The starting design is a 77-residue minibinder with three helices, set against a NUDIX hydrolase from Actinomycetes. The target sequence may cover just one domain of the enzyme.

Target: MEVRFLRAEPAMAYPKGRLLAVRGGRLHVLAPDGWDPVGGPRPEGARPITRTEAEEWCRYEGVDPEVLNTVPGPA

Starting design: GPNAPATPEEIAADEREFRAEFAQYPLRELRLVAYGNRKTLREWAREGAPGKTKKQQRKQARYLEVLKEYIRMVEAQ

Backbone model:
């Protein structure tokens, strides 16, 4: 199952933006303890990014890039 | 100016807007927003907030305070 990454633009809720991932048609947001399903409104301005860009974001934010391999699949 | 304190009218309007936004999220998401906001505000206090005016920084702090009040209210129900 392919994973697609996105970056949400900065907003009041997320002043630094957020890393998002789609797997199995489900949108997830990166939280401190891993990937959480998005239950609220979809973030505006989410832009697709490559895996390399997602890895760069992780390193810049001090997040282990291995989390990119942990996006939950379908049940 | 960009550093002037918000007026009472601006504060009230901001709080209405914040609460309308919070009503659209489940509680778990609101807790994540609060966590990230607290971390960001602590960083700004320690290292500065590049590209942010004092007014913008105060608005972000008020956003977190209203959010924490909202979460406490929801948790009490």
């Amino acid at each position: 199952m392919e994973v697609r990454f996105l970056r949400a633009e900065p907003a009041m809720a997320y002043p630094k933006g957020r890393l998002l991932a789609v797997r199995g048609g489900r949108l997830h947001v990166l939280a401190p303890d891993g990937w959480d399903p998005v239950g609220g409104p979809r973030p505006e301005g989410a832009r697709p990014i490559t895996r390399t860009e997602a890895e760069e974001w992780c390193r810049y934010e001090g997040v282990d890039p291995e989390v990119l391999n942990t996006v939950p699949g379908p049940a | 100016g960009p550093n002037a304190p918000a007026t009472p009218e601006e504060i009230a309007a901001d709080e209405r807007e914040f609460r309308a936004e919070f009503a659209q999220y489940p509680l778990r998401e609101l807790r994540l927003v609060a966590y990230g906001n607290r971390k960001t505000l602590r960083e700004w206090a320690r290292e500065g907030a590049p590209g942010k005016t004092k007014k913008q920084q105060r608005k972000q702090a008020r956003y977190l305070e209203v959010l924490k009040e909202y979460i406490r209210m929801v948790e009490a129900q």

The binder's second helix supplies most of the interface, lying across the target's M12–K16 loop and reaching R18 and D36 on its strands. From the third helix, binder Q60 and Y63 hydrogen-bond to that loop's backbone, while binder residues 24–26 rest against target G39 and P41.

All structures and outcomes here come from computation rather than experiment. Each candidate is built on, and compared with, the best design so far, called the template.

## Candidate 1: Q60→M

Problem: Can methionine stand in for glutamine on the third helix?

Solution: Q60→M is inferior by the score. Glutamine lies against target M12 and P15 and hydrogen-bonds to the M12 backbone. Methionine lacks the amide for that bond, a possible cause, though the candidate cannot be placed reliably on the target.

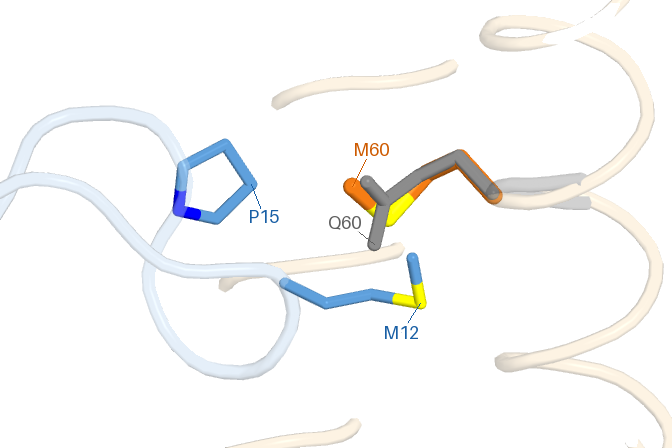
Q60→M beside target M12 and P15, with the old side chain gray, the new one orange and target residues blue. Throughout, dashed lines are the polar contacts of just the one model drawn; only those that persist from model to model count as bonds in the text.

## Candidate 2: Y35→R + E43→A

Problem: What happens when the second helix trades a ring and an acid for arginine and alanine?

Solution: By the score, Y35→R + E43→A is inferior. It removes a ring resting on target P32 and a salt bridge to target K16. Either loss could matter, and the new pose is uncertain.

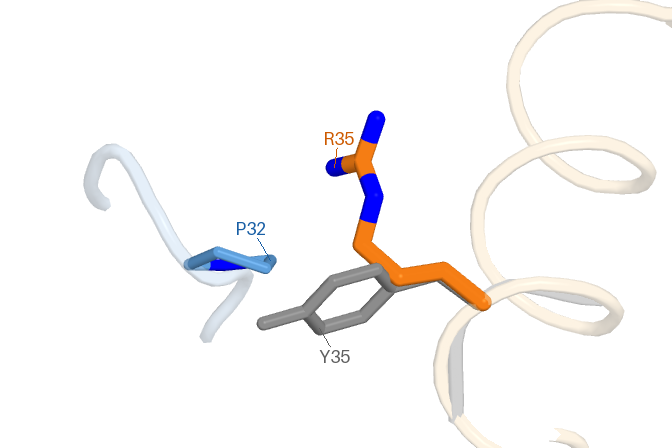
Y35→R near target P32, overlaid on the template's pose.

## Candidate 3: E29→A + Q60→L

Problem: Can two polar interface residues turn hydrophobic?

Solution: E29→A + Q60→L is far inferior by the score. In the template, binder E29 hydrogen-bonds to target Y14 and pairs with target R18. Neither new side chain can form polar bonds, but no dependable pose shows what follows.

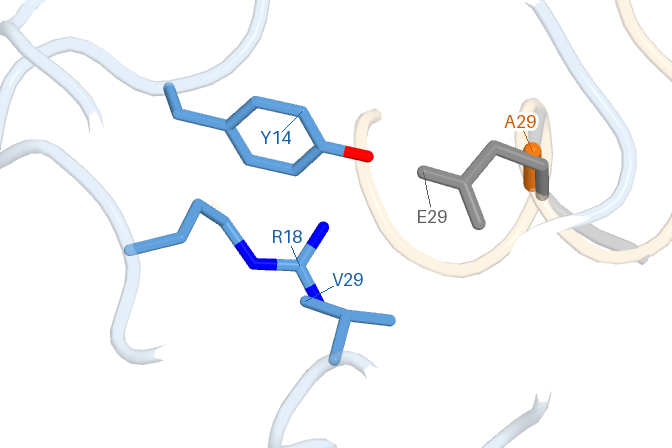
E29→A near target Y14, R18 and V29, overlaid on the template's pose.

## Candidate 4: E29→F + Q60→N

Problem: How about a ring and a shorter amide at those positions?

Solution: E29→F + Q60→N also scores as far inferior, with its placement unresolved. Phenylalanine cannot form the salt bridge to target R18, and asparagine may fall short of the target's M12 backbone.

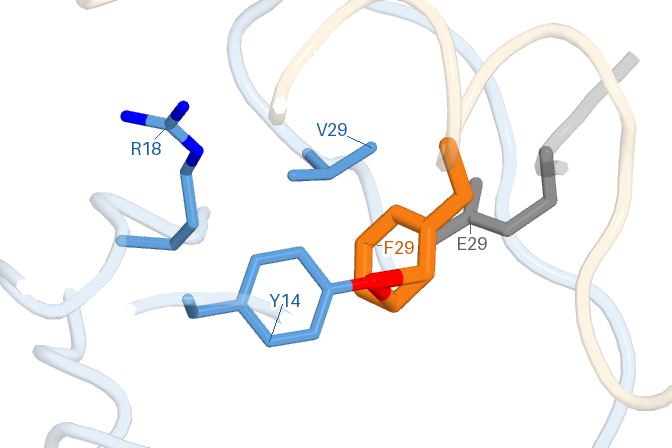
E29→F with target Y14, R18 and V29.

## Candidate 5: P26→F

Problem: Does phenylalanine suit the loop between the first two helices?

Solution: P26→F is far inferior by the score. Proline sits against target G39 and restricts the binder's backbone. Lost rigidity or added bulk could be responsible, though there is no trustworthy pose to check.

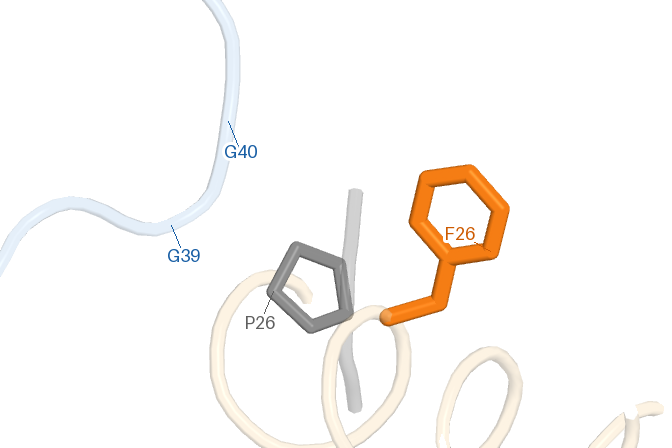
P26→F beside target G39 and G40.

## Candidate 6: Q24→G + Y63→L

Problem: What do smaller residues do on the first and third helices?

Solution: The score rates Q24→G + Y63→L far inferior. Glycine removes the side chain touching target P41, and leucine replaces a tyrosine that covers target M12 and A13 and bonds to the A13 backbone. The new arrangement is unclear, and the effects cannot be separated.

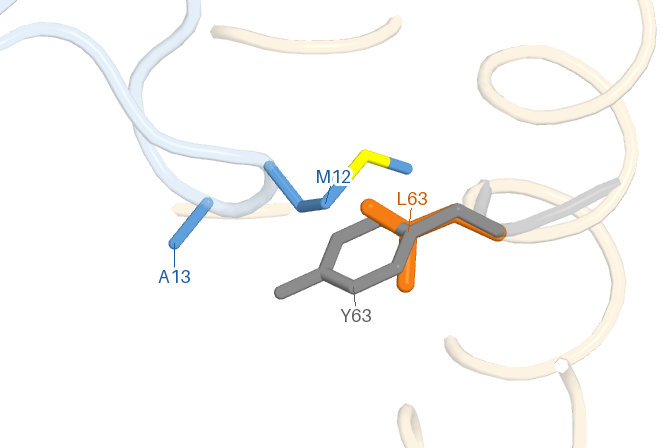
Y63→L near target M12 and A13, overlaid on the template's pose.

## Candidate 7: Q24→L + V33→M

Problem: How does the interface respond to more hydrophobic surface?

Solution: Q24→L + V33→M is far superior by the score and becomes the template. The partners stay the same: target P41 for leucine, target A13 and Y14 for methionine. Meanwhile, binder E29 exchanges its bonds to target Y14 and R18 for contact with V38 and G39, including a backbone hydrogen bond. A snugger nonpolar fit is plausible, but neither mutation can take sole credit.

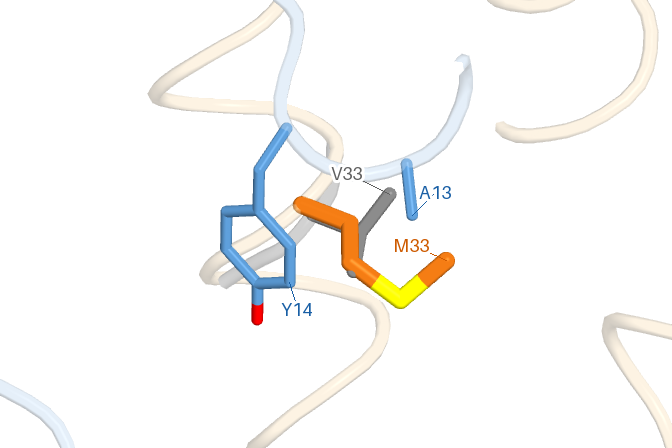
V33→M against target A13 and Y14.

## Candidate 8: K39→E + Q60→R

Problem: What comes of reversing one charge and adding another?

Solution: K39→E + Q60→R scores as inferior. Arginine keeps glutamine's contacts with target M12 and P15, while position 39 loses a faint touch on target E61. Binder L32 gains target P32, but binder N37 loses its bond to target A13 and binder K59 leaves target M12. Those indirect losses may explain the result.

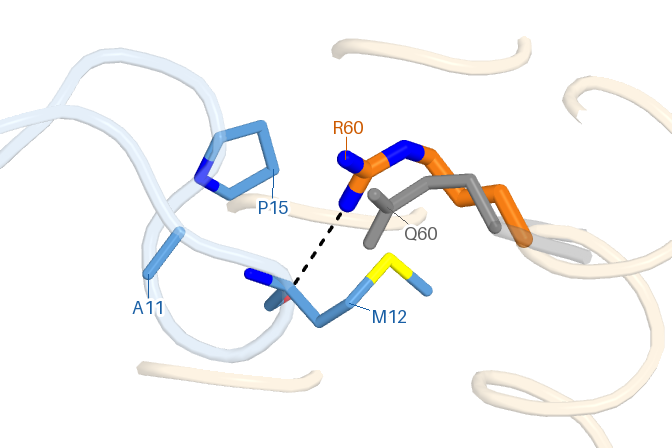
Q60→R with target A11, M12 and P15.

## Candidate 9: T40→R + Y63→L

Problem: How does leucine at 63 fare alongside arginine at 40?

Solution: T40→R + Y63→L is far inferior by the score and yields no reliable pose. Arginine may crowd target P15, where threonine sits. Both candidates containing Y63→L fare badly, which suggests the tyrosine matters without isolating it.

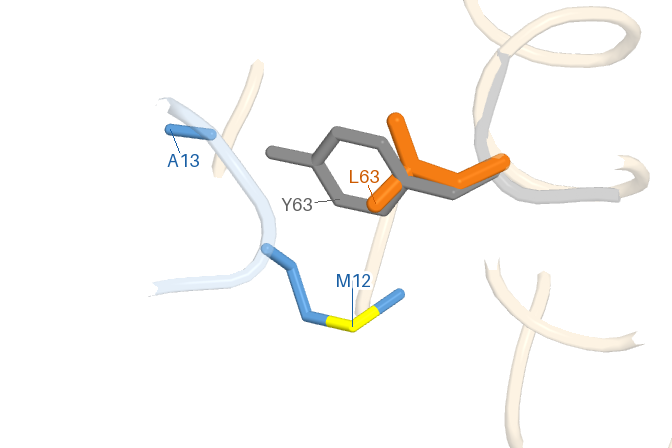
Y63→L by target M12 and A13, overlaid on the template's pose.

## Candidate 10: G36→Y

Problem: Is there room for a ring midway along the second helix?

Solution: G36→Y is superior by the score and joins the template. Glycine makes no lasting contact, whereas tyrosine leans on target R18 and hydrogen-bonds to the target's L30 backbone. It appears to fill vacant space, and replacing glycine may also steady the helix.

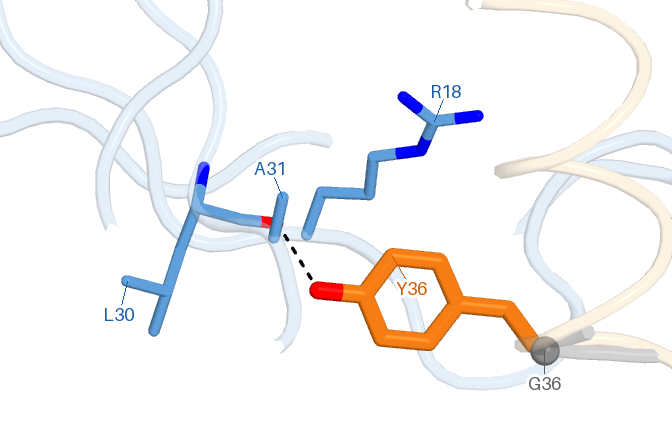
G36→Y with target R18, L30 and A31.

## Candidate 11: A6→D + F18→W

Problem: Do an acid near the N-terminus and a larger ring matter?

Solution: A6→D + F18→W is about level by the score, so the template stays. Position 6 has no stable target contact either way, and tryptophan only grazes target M12, where phenylalanine nestles. That contact seems secondary.

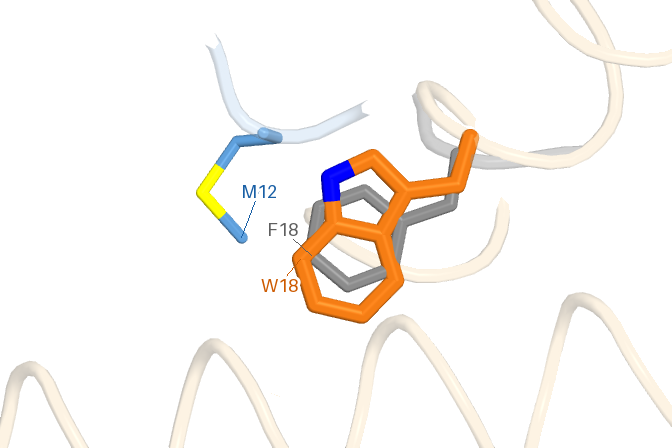
F18→W beside target M12.

## Candidate 12: N37→T

Problem: Can threonine take over from asparagine?

Solution: By the score, N37→T is far inferior. Asparagine bonds to the backbone of target M12 and A13 and touches P15, while threonine retains only A13. Binder F18, Y36 and Q60 also lose packing, suggesting that the branched side chain disturbs the wider fit.

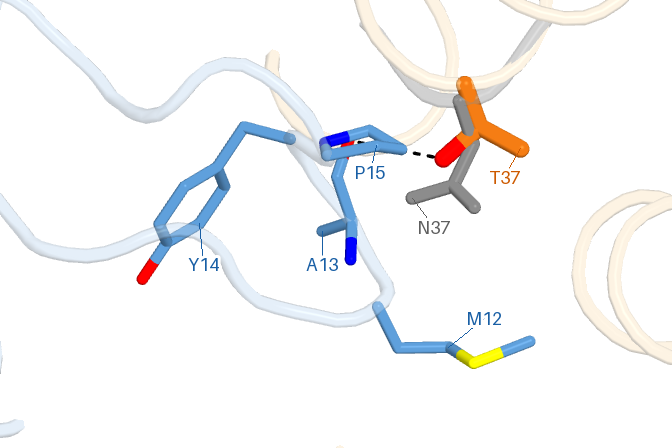
N37→T along target M12, A13, Y14 and P15.

## Candidate 13: N37→D

Problem: What about aspartate at the same position?

Solution: N37→D scores roughly even and is not kept. Aspartate loses the backbone bonds and merely brushes target P15, and binder F18 and E29 shed some packing. The contacts do not explain the tie, but aspartate shares asparagine's outline, so shape may count more than bonding here.

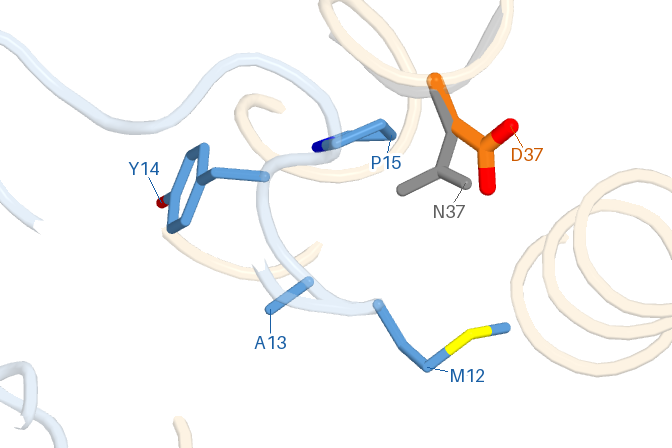
N37→D along target M12, A13, Y14 and P15.

## Candidate 14: Y25→K + K39→R

Problem: How do lysine in the loop and arginine on the second helix perform?

Solution: Y25→K + K39→R is inferior by the score. Lysine gives up tyrosine's hold on target G40 and P41, and position 39's salt bridge to target E61 fades to a light touch. Binder L24 and E29 also lose contacts along target G39–P41, so this edge seems to loosen.

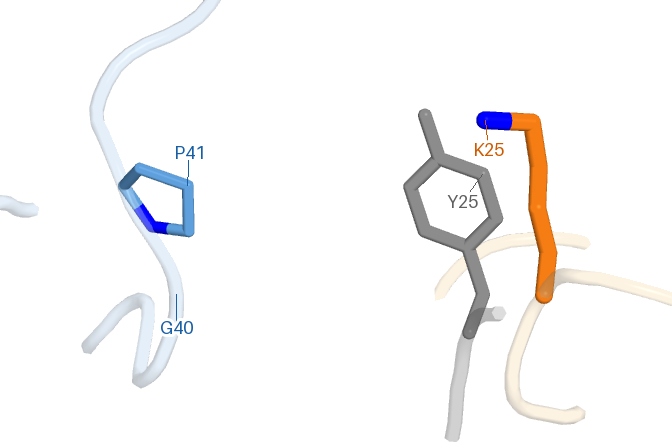
Y25→K beside target G40 and P41.

## Candidate 15: Y25→L + N37→F

Problem: Do purely hydrophobic side chains suit positions 25 and 37?

Solution: Y25→L + N37→F comes out far inferior by the score, without a credible pose. Phenylalanine may be too large beside the target's M12–P15 backbone, and leucine may cover target G40 and P41 less well than a flat ring.

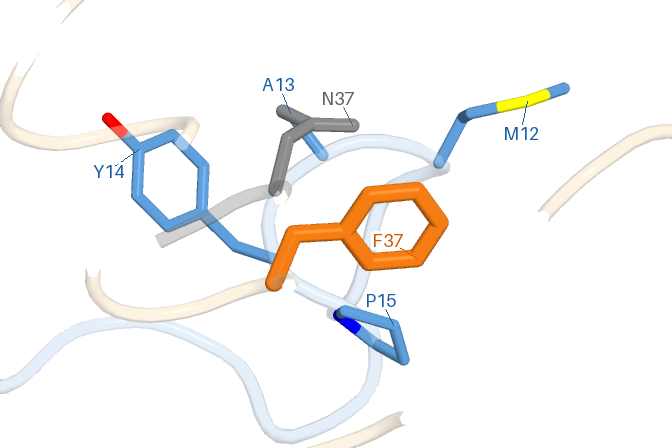
N37→F with target M12, A13, Y14 and P15.

## Candidate 16: E65→R

Problem: Does a charge reversal on the third helix register?

Solution: E65→R leaves the score essentially unchanged and is not carried forward. Neither side chain consistently reaches the target, which probably explains the indifference.

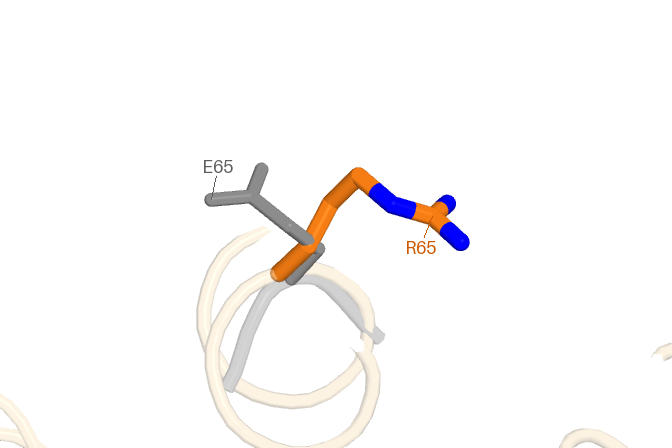
E65→R, with no target residue near enough to draw.

## Candidate 17: Y35→W

Problem: What does a broader ring do against target P32?

Solution: Y35→W is inferior by the score. Tryptophan still meets the proline, but binder Y36 loses its packing against target R18. Like charges also approach: binder K39 nears target K16, and binder E43 nears target E61. The extra bulk may nudge the helix.

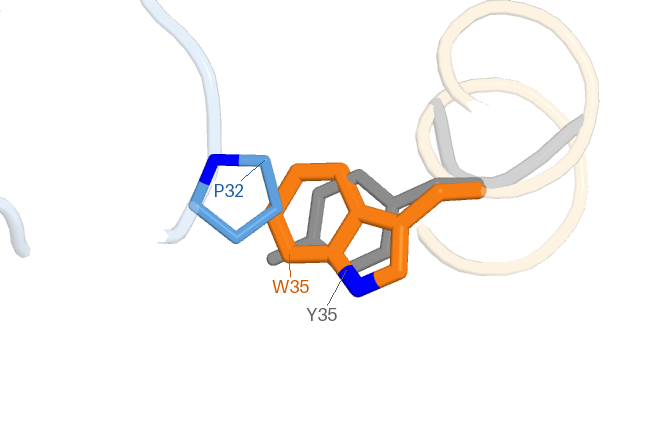
Y35→W against target P32.

## Candidate 18: Q60→I

Problem: Does isoleucine fit at position 60?

Solution: The score puts Q60→I as far inferior. Isoleucine touches target M12 but loses the backbone bond and the P15 contact, and binder N37 loses its bond to target A13. Together with the methionine result, this suggests that hydrophobic contact cannot replace glutamine's reach and amide.

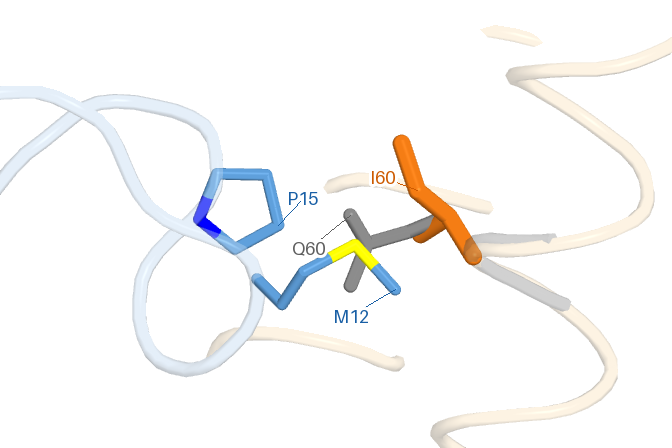
Q60→I beside target M12 and P15.

## Candidate 19: L32→I + R42→E

Problem: What follows from moving a side-chain branch and reversing a charge?

Solution: L32→I + R42→E is superior by the score and becomes the template. Leucine touches target R18, V29 and A31, while isoleucine keeps A31 and turns to Y14 and D36. Position 42 has no persistent target contact before or after. Repacking is a likely explanation, though a charge effect cannot be excluded.

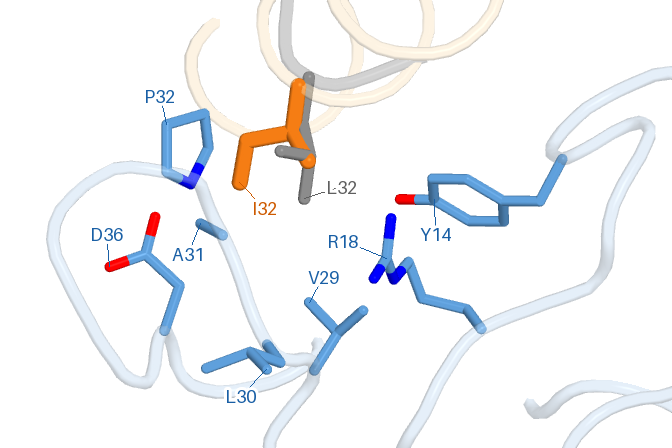
L32→I among target Y14, R18, V29, A31 and D36.

## What the target wants

The best design overall carries Q24→L + L32→I + V33→M + G36→Y + R42→E. It is far superior to the start by the score, and its interface is predicted with confidence.

Final design: GPNAPATPEEIAADEREFRAEFALYPLRELRIMAYYNRKTLEEWAREGAPGKTKKQQRKQARYLEVLKEYIRMVEAQ

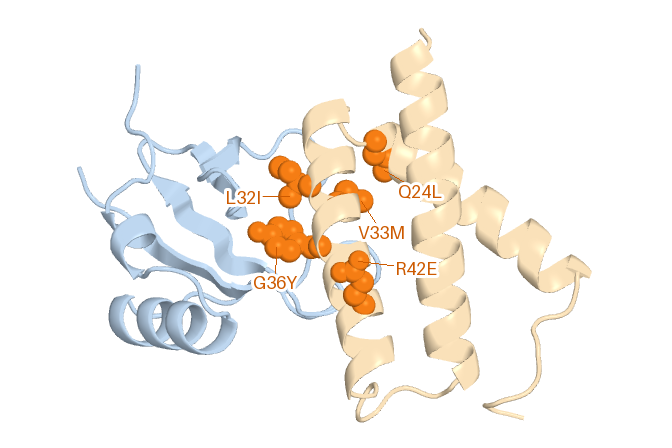
The final complex, with the target pale blue, the binder pale orange and the mutated side chains as orange spheres.

The predictions favor a hydrophobic center on the second helix. Binder I32, M33 and Y36 together cover target A13, Y14, A31 and P32, and the tyrosine also hydrogen-bonds to target R18. Of these, only Y36 shows its benefit in isolation.

Along the target's M12–P15 loop, they favor glutamine at binder position 60, a side chain shaped like asparagine at 37 and probably tyrosine at 63. At target G39–P41, the preferred binder residues are L24, Y25 and P26, with E29 bonding to the target backbone. Salt bridges from binder R28 to target D36 and binder E43 to target K16 round out the modelled interface, though neither is tested alone.

For predicted affinity, avoid hydrophobic replacements at binder position 60, threonine at 37, phenylalanine at 26 and tryptophan at 35. Added bulk looks most promising where there is an empty space to fill, as at 36, and riskier where a side chain already fits.